A phenylalanine, side by side with a second on one helix, marked the site on this target, a PLD phosphodiesterase domain-containing protein. Leucines and another phenylalanine extended the hydrophobic surface, with charged and polar residues around it.

Target sequence: MCPGSIEPFMHKGDWAIHEVLPSLLSEIGPADIRIATFSISEDSLRPLFFLADDKKITGLTLLLDTTVKRHKLDLLLFASNITPRIRIDSCHAKVLLVENDKYQFGIAGSANLNQNHRWENGFYFTSGKHFNYFLEMFEQAYNQAISYEILE

Starting 65-residue minibinder: SDERLERVLRKHVEILYGRDITEEGVEEMKRIRHERYPDKELRIFLGYIAFDPDLRRYFESYVKR

Predicted starting complex, target first:
């Protein structure tokens, strides 16, 4: 993994954003994960749960759109079983940020935290100005968002 | 605590199914938690109920019809 890299991608459902995590975490070790997304699915949440329980995810932070709260309470319940760090705001961003003491990796693009068979595009980036920008903006957005706890 | 587990299970079942869980089901989930998941936080145990297909199917057998 080369620092300061940014690379484009475009594909038609070749991989979902969460599918990058098992191989990435195997390469870089346990890491903290931040995800901003408009929508989620049970199939994308399931691997996150087992990665977190297996301690390959050291922390998980989710920024989710208000429509998830309004229309997908079951999925919000499932997400709350993975992490207590969930906040809700008007959010159409699709960003994945992964970091530990040695490595930083991010994706910004069109794909949400769900699997589909559509053309999706974006950029992935490593440590450097693009990662730092999205990290700063994620933290700002998360801190402004409303906390949500279904199960106490 | 077992009291917290019961409260959260009943809320979980209402959100997912619009129904209640049987008293036998609550007791069975308490037993499974203590026998198979003694070192897991309640949130993580509930995650196993949600994401482990065998445990989920067994749990669902106790949801009232």

Every structure and binding effect here was computed rather than measured, so each is a prediction, however plausible.

The binder met the target mainly through its first and third helices. Each candidate was compared with the parent sequence, the best design up to that point. Substituted residues below are always the binder's, and the partners they touched are the target's.

The first candidate combined Arg7Lys and Arg43Gly. Arg7 had grazed Glu152, while Arg43, on the third helix, lay against Ser80 and Asn81 and hydrogen-bonded to the Ile82 backbone. The pair left a much weaker predicted binder. Lys7 gained a salt bridge to Glu152, but Gly43 only brushed Asn81. Losing arginine's reach probably outweighed the new bridge, though the substitutions were not separated.

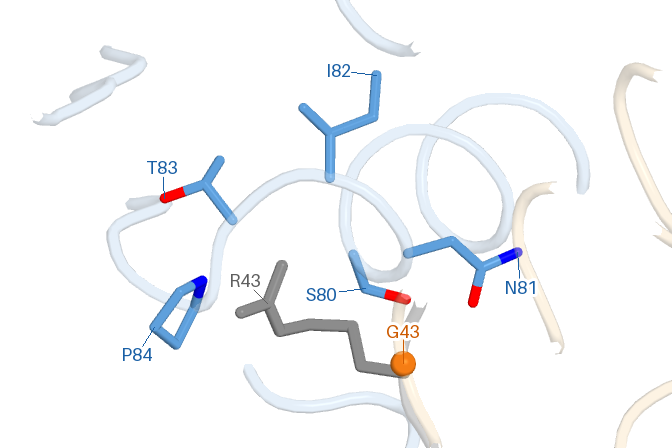
Arg43Gly near target Ser80 to Pro84, with the old side chain gray, the new residue orange and target residues blue. Each close-up shows one of several predicted models, with close polar atoms joined by dashes; the description keeps to bonds found in a majority of the models.

His12Arg replaced a first-helix histidine that rested on Leu77. Predicted affinity decreased relative to the parent sequence. Arg12 hydrogen-bonded to Asn81 but left Leu77, and binder residues Lys11, Ile15 and Leu16 each lost a contact. In this background, the longer side chain may have unsettled the helix's fit.

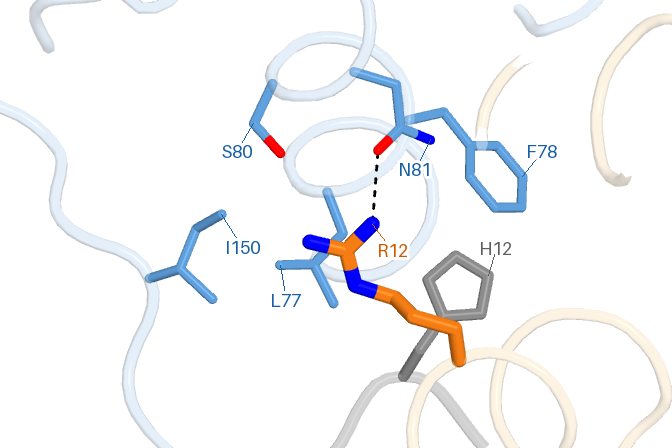
His12Arg with target Leu77, Phe78, Ser80, Asn81 and Ile150.

Phe51, on the third helix, sat among Leu45, Arg46, Phe49, Phe50, Phe78 and Ile82. Phe51Ala was tried, and modelled binding dropped. Ala51 still touched the phenylalanines and made a backbone hydrogen bond with Arg46, but no longer reached Leu45 or Ile82. Binder Leu16 also lost its contacts. A methyl group presumably left this hydrophobic pocket underfilled.

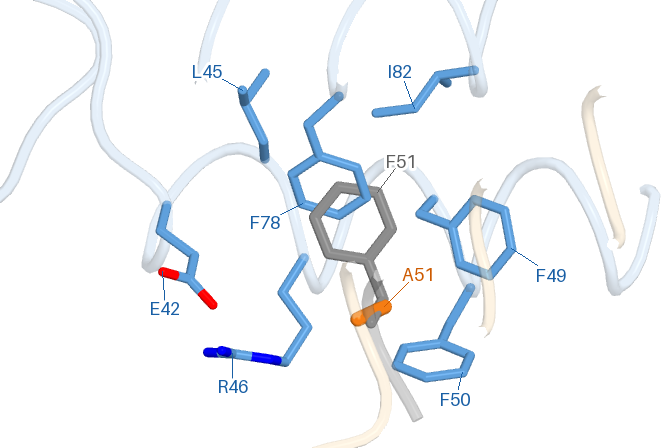
Phe51Ala among target Leu45, Arg46, Phe49, Phe50, Phe78 and Ile82.

Next came Val13Ala, at a first-helix position with no lasting target contact. Predicted affinity was raised, and this became the parent sequence. Ala13 made no contact either, but binder His12 gained a hydrogen bond to Asn81, and binder Arg43 shifted its backbone partner from Ile82 to Ser80. Alanine suits helices better than valine, so the benefit may have been indirect.

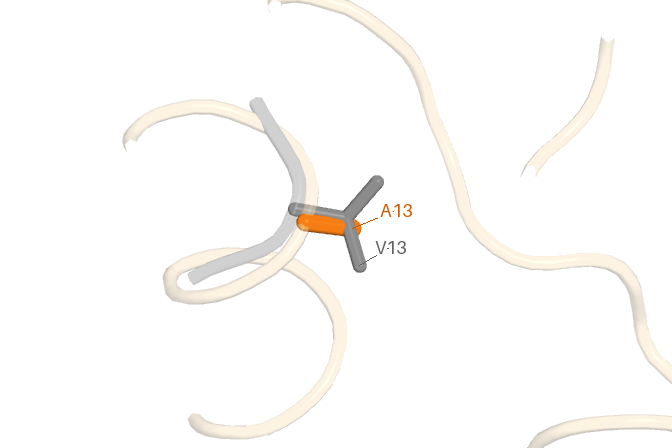
Val13Ala, with no target residue near enough to be drawn.

Lys40Pro and Ile44Asn together replaced a loop lysine salt-bridged to Asp53 and a third-helix isoleucine lying against Phe49. In the model, this candidate engaged the target far less strongly than the parent sequence. Neither new residue held a contact. Losing the charge pair, losing the nonpolar contact or constraining the loop with proline could each have contributed.

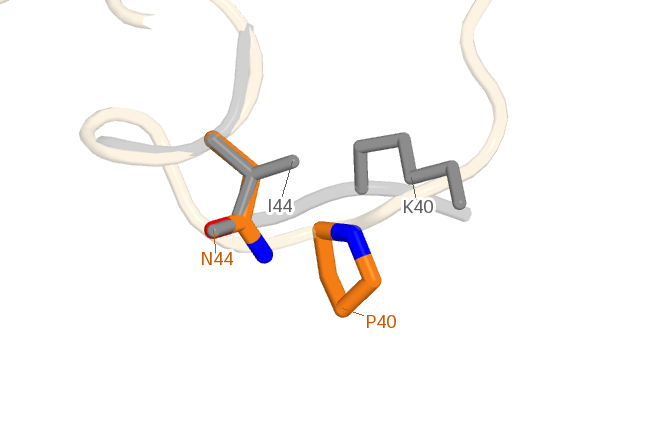
Ile44Asn and Lys40Pro, with the old binder laid onto the new pose and no target residue near enough to be drawn.

Val8Glu and Lys11Ile altered the first helix, where Val8 now only grazed Leu151 and Lys11 lightly touched Ile150 and Glu152. For this candidate, computed affinity declined. Glu8 lay against Leu151 and Ile11 brushed Leu77, while binder Ile15 and Leu16 lost hydrophobic contacts. Adding negative charge and removing positive charge near the target's acidic end may have been unfavorable.

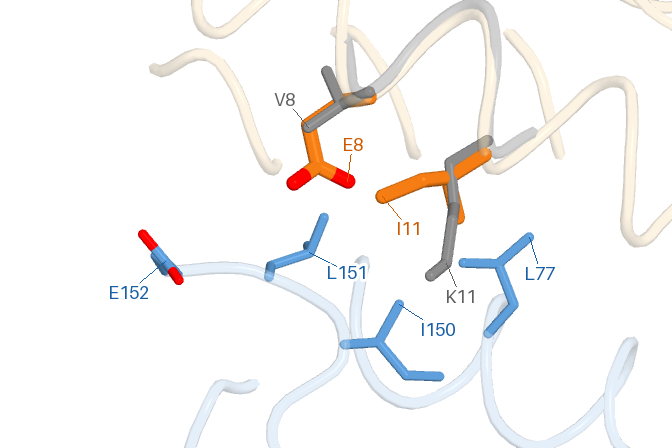
Lys11Ile and Val8Glu with target Leu77, Ile150, Leu151 and Glu152.

Ile44Thr changed the residue resting on Phe49. It left a stronger predicted binder and was carried forward. Thr44 kept the same contact, so the contacts did not explain the gain. Threonine retains isoleucine's branching and a methyl group, and its smaller, more polar side chain may have suited the edge of the hydrophobic patch.

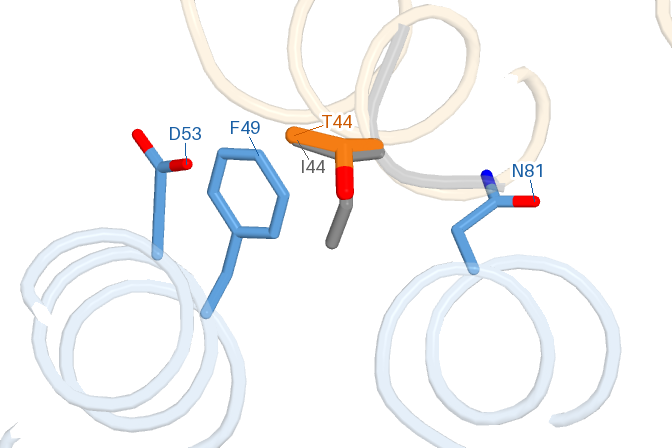
Ile44Thr with target Phe49, Asp53 and Asn81.

Val8Arg put a long, charged side chain where valine had skimmed Leu151. Predicted affinity was essentially maintained, and the parent sequence stayed. Arg8 touched Leu151 and Glu152 only lightly, forming no salt bridge, while contacts elsewhere were both gained and lost. The position seemed peripheral enough to accept a large residue.

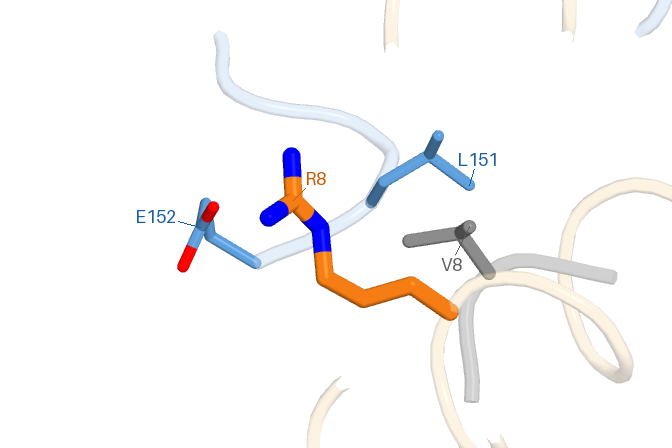
Val8Arg beside target Leu151 and Glu152.

His12 now touched Leu77 and hydrogen-bonded to Asn81, and Ala50, on the third helix, lay against Phe78. His12Arg was tried with Ala50Ser; modelled binding rose, and both entered the parent sequence. Arg12 kept the Leu77 contact, while Ser50 stayed against Phe78 and took over hydrogen bonding to Asn81. A small hydroxyl plausibly suited this boundary between aromatic and polar residues. His12Arg alone had fared worse earlier, but the background had since changed and Ala50Ser was never tested alone, so neither could take the credit.

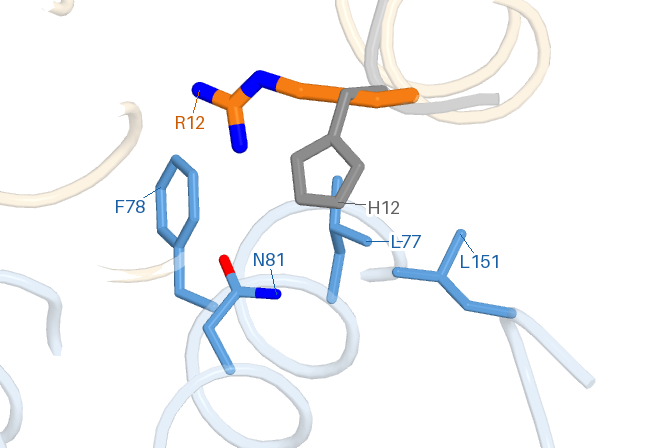
His12Arg with target Leu77, Phe78, Asn81 and Leu151.

Arg43Glu reversed the charge of a side chain that hydrogen-bonded to the Ser80 backbone and stretched along Asn81, Thr83 and Pro84. Relative to the parent sequence, expected affinity was lowered. Glu43 made only glancing contact with Ser80 and Asn81. Backbone carbonyls at the end of a helix favor a positive hydrogen-bond donor, a role the shorter, negative glutamate could not fill.

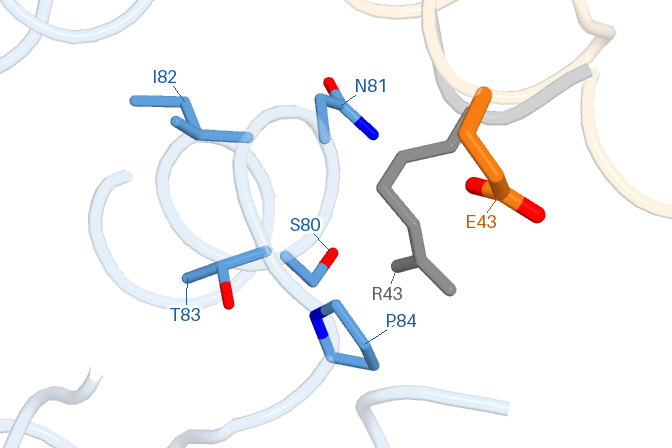
Arg43Glu beside target Ser80, Asn81, Ile82, Thr83 and Pro84.

Val8Leu and Gly47Ala enlarged a valine that now rested on Leu151 and a third-helix glycine that just reached Phe49 and Asn81. This candidate was predicted to engage the target much less strongly than the parent sequence. Leu8 held no contact, Ala47 pressed against Phe49, and binder Arg12 moved from Leu77 toward Phe78 and Asn81. The added methyl may have crowded a close approach between helices.

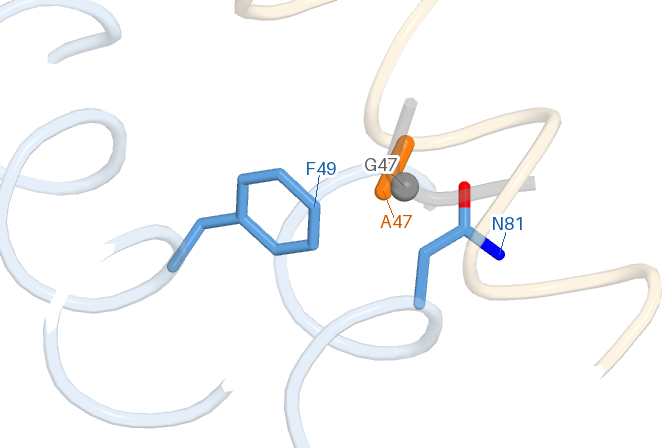
Gly47Ala with target Phe49 and Asn81.

Thr44Trp and Arg56Phe introduced aromatic rings. Thr44 had touched Phe49, while Arg56, on the fourth helix, had formed a salt bridge with Glu42 and lain against Phe78, close to the like-charged Arg46. For this candidate, predicted affinity declined sharply. The binder could not be placed reliably, so no new contacts could be read. Excess bulk and the lost salt bridge were both possible causes.

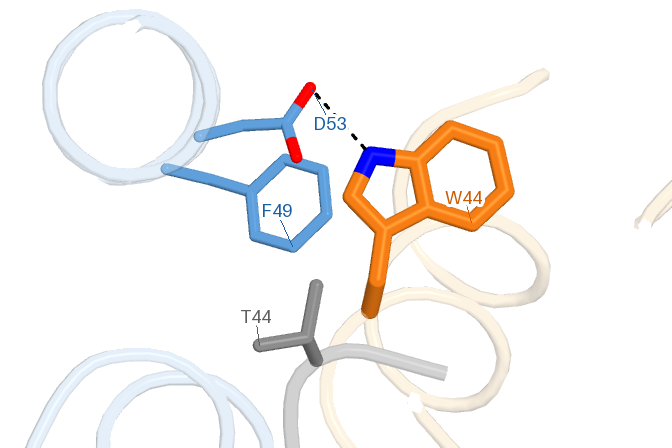
Thr44Trp with target Phe49 and Asp53.

Phe51Asp replaced the ring seated among Leu45, Arg46, Phe49, Phe50, Phe78 and Ile82. It left a far weaker predicted binder, with no trustworthy bound arrangement. Burying a carboxylate in a mostly nonpolar pocket would be costly, and the nearby target Arg46 apparently did not compensate.

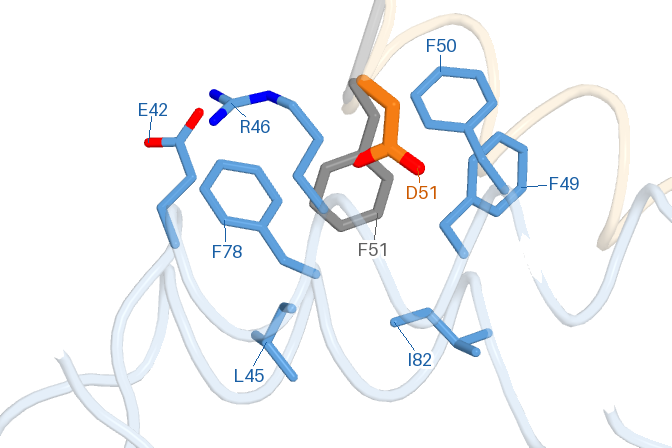
Phe51Asp laid onto the earlier design's pose, among target Leu45, Arg46, Phe49, Phe50, Phe78 and Ile82.

Phe51Leu put an aliphatic side chain into the same pocket. Computed affinity decreased greatly against the parent sequence. Leu51 touched Arg46, Phe49 and Phe78 and made a backbone hydrogen bond with Arg46, but missed Leu45, Phe50 and Ile82. Together with the alanine and aspartate results, this suggested that the pocket needed the size and flat shape of the ring as well as its hydrophobicity.

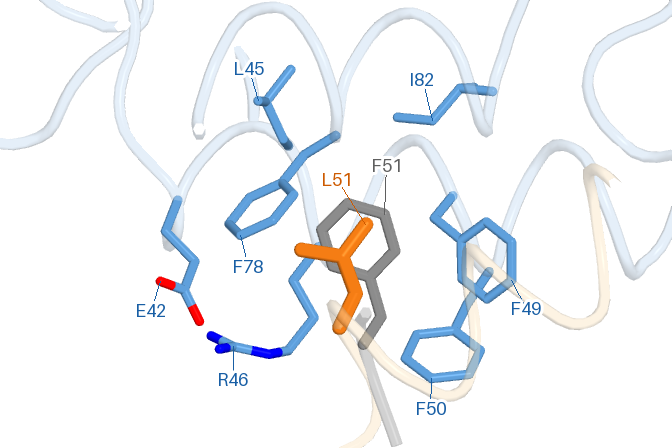
Phe51Leu among target Leu45, Arg46, Phe49, Phe50, Phe78 and Ile82.

Lys40 still paired with Asp53, and Arg43 still spanned Ser80, Asn81, Thr83 and Pro84. Lys40Glu was tried with Arg43Gln, and modelled binding dropped steeply. Glu40 placed a negative charge near Asp53, while Gln43 hydrogen-bonded to Asn81 but lost arginine's other contacts. Repulsion and reduced reach probably both mattered, although their shares were unknown.

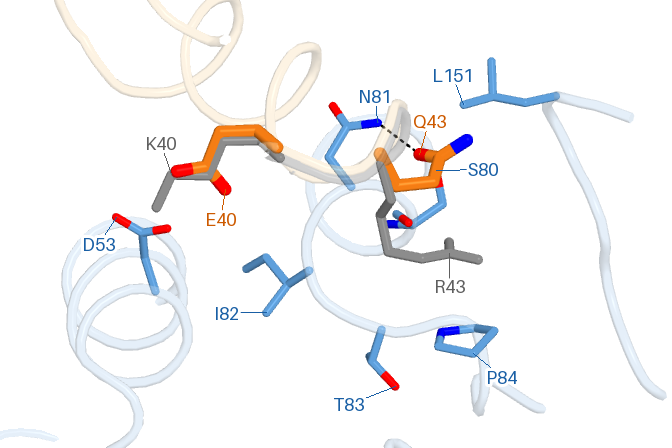
Arg43Gln and Lys40Glu with target Asp53, Ser80 to Pro84, and Leu151.

Val8Leu was then considered alone, replacing the valine against Leu151. Predicted affinity was neither clearly raised nor lowered, and the parent sequence was retained. Leu8 kept the Leu151 contact, as a similar nonpolar residue might. Since the earlier pairing with Gly47Ala shared this parent sequence, its large loss pointed to Ala47, alone or in combination with Leu8.

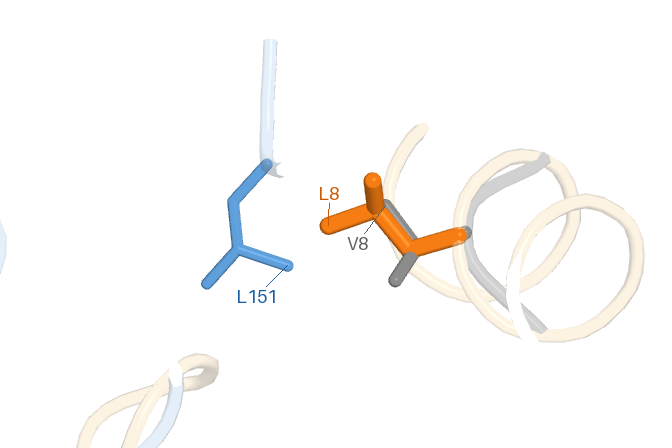
Val8Leu beside target Leu151.

The best design overall carried His12Arg, Val13Ala, Ile44Thr and Ala50Ser. It was predicted to bind far better than the starting design, with a confidently modelled interface.

Final sequence: SDERLERVLRKRAEILYGRDITEEGVEEMKRIRHERYPDKELRTFLGYISFDPDLRRYFESYVKR

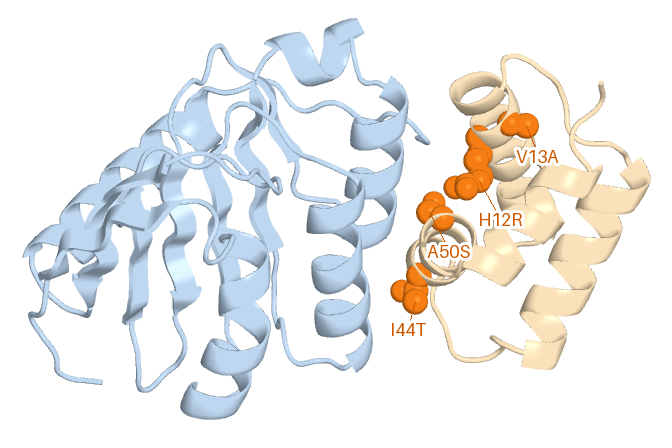
The final complex, with the target pale blue, the binder pale orange and side chains that differ from the start as orange spheres.

The predictions favored a binder built around Phe51, filling the target pocket of Leu45, Arg46, Phe49, Phe50, Phe78 and Ile82; alanine, leucine and aspartate all fell short there. Small binder residues accompanied it: Thr44 against Phe49, Gly47 at the close approach, and Ser50 between Phe78 and Asn81. Binder Tyr48, Ile15 and Leu16 covered more of the hydrophobic surface, though none was varied.

Around that core, the models favored positive binder side chains: Arg43 reaching the target backbone near Ser80 and, on evidence from paired substitutions only, Lys40 facing Asp53 and Arg56 facing Glu42. On the first helix, alanine was preferred to valine at 13, the value of Arg12 depended on context, and position 8 accepted valine, leucine or arginine. The predictions argued against shrinking or charging position 51, shortening Arg43, placing an acid opposite Asp53 and, less certainly, adding bulk at 44 or 47.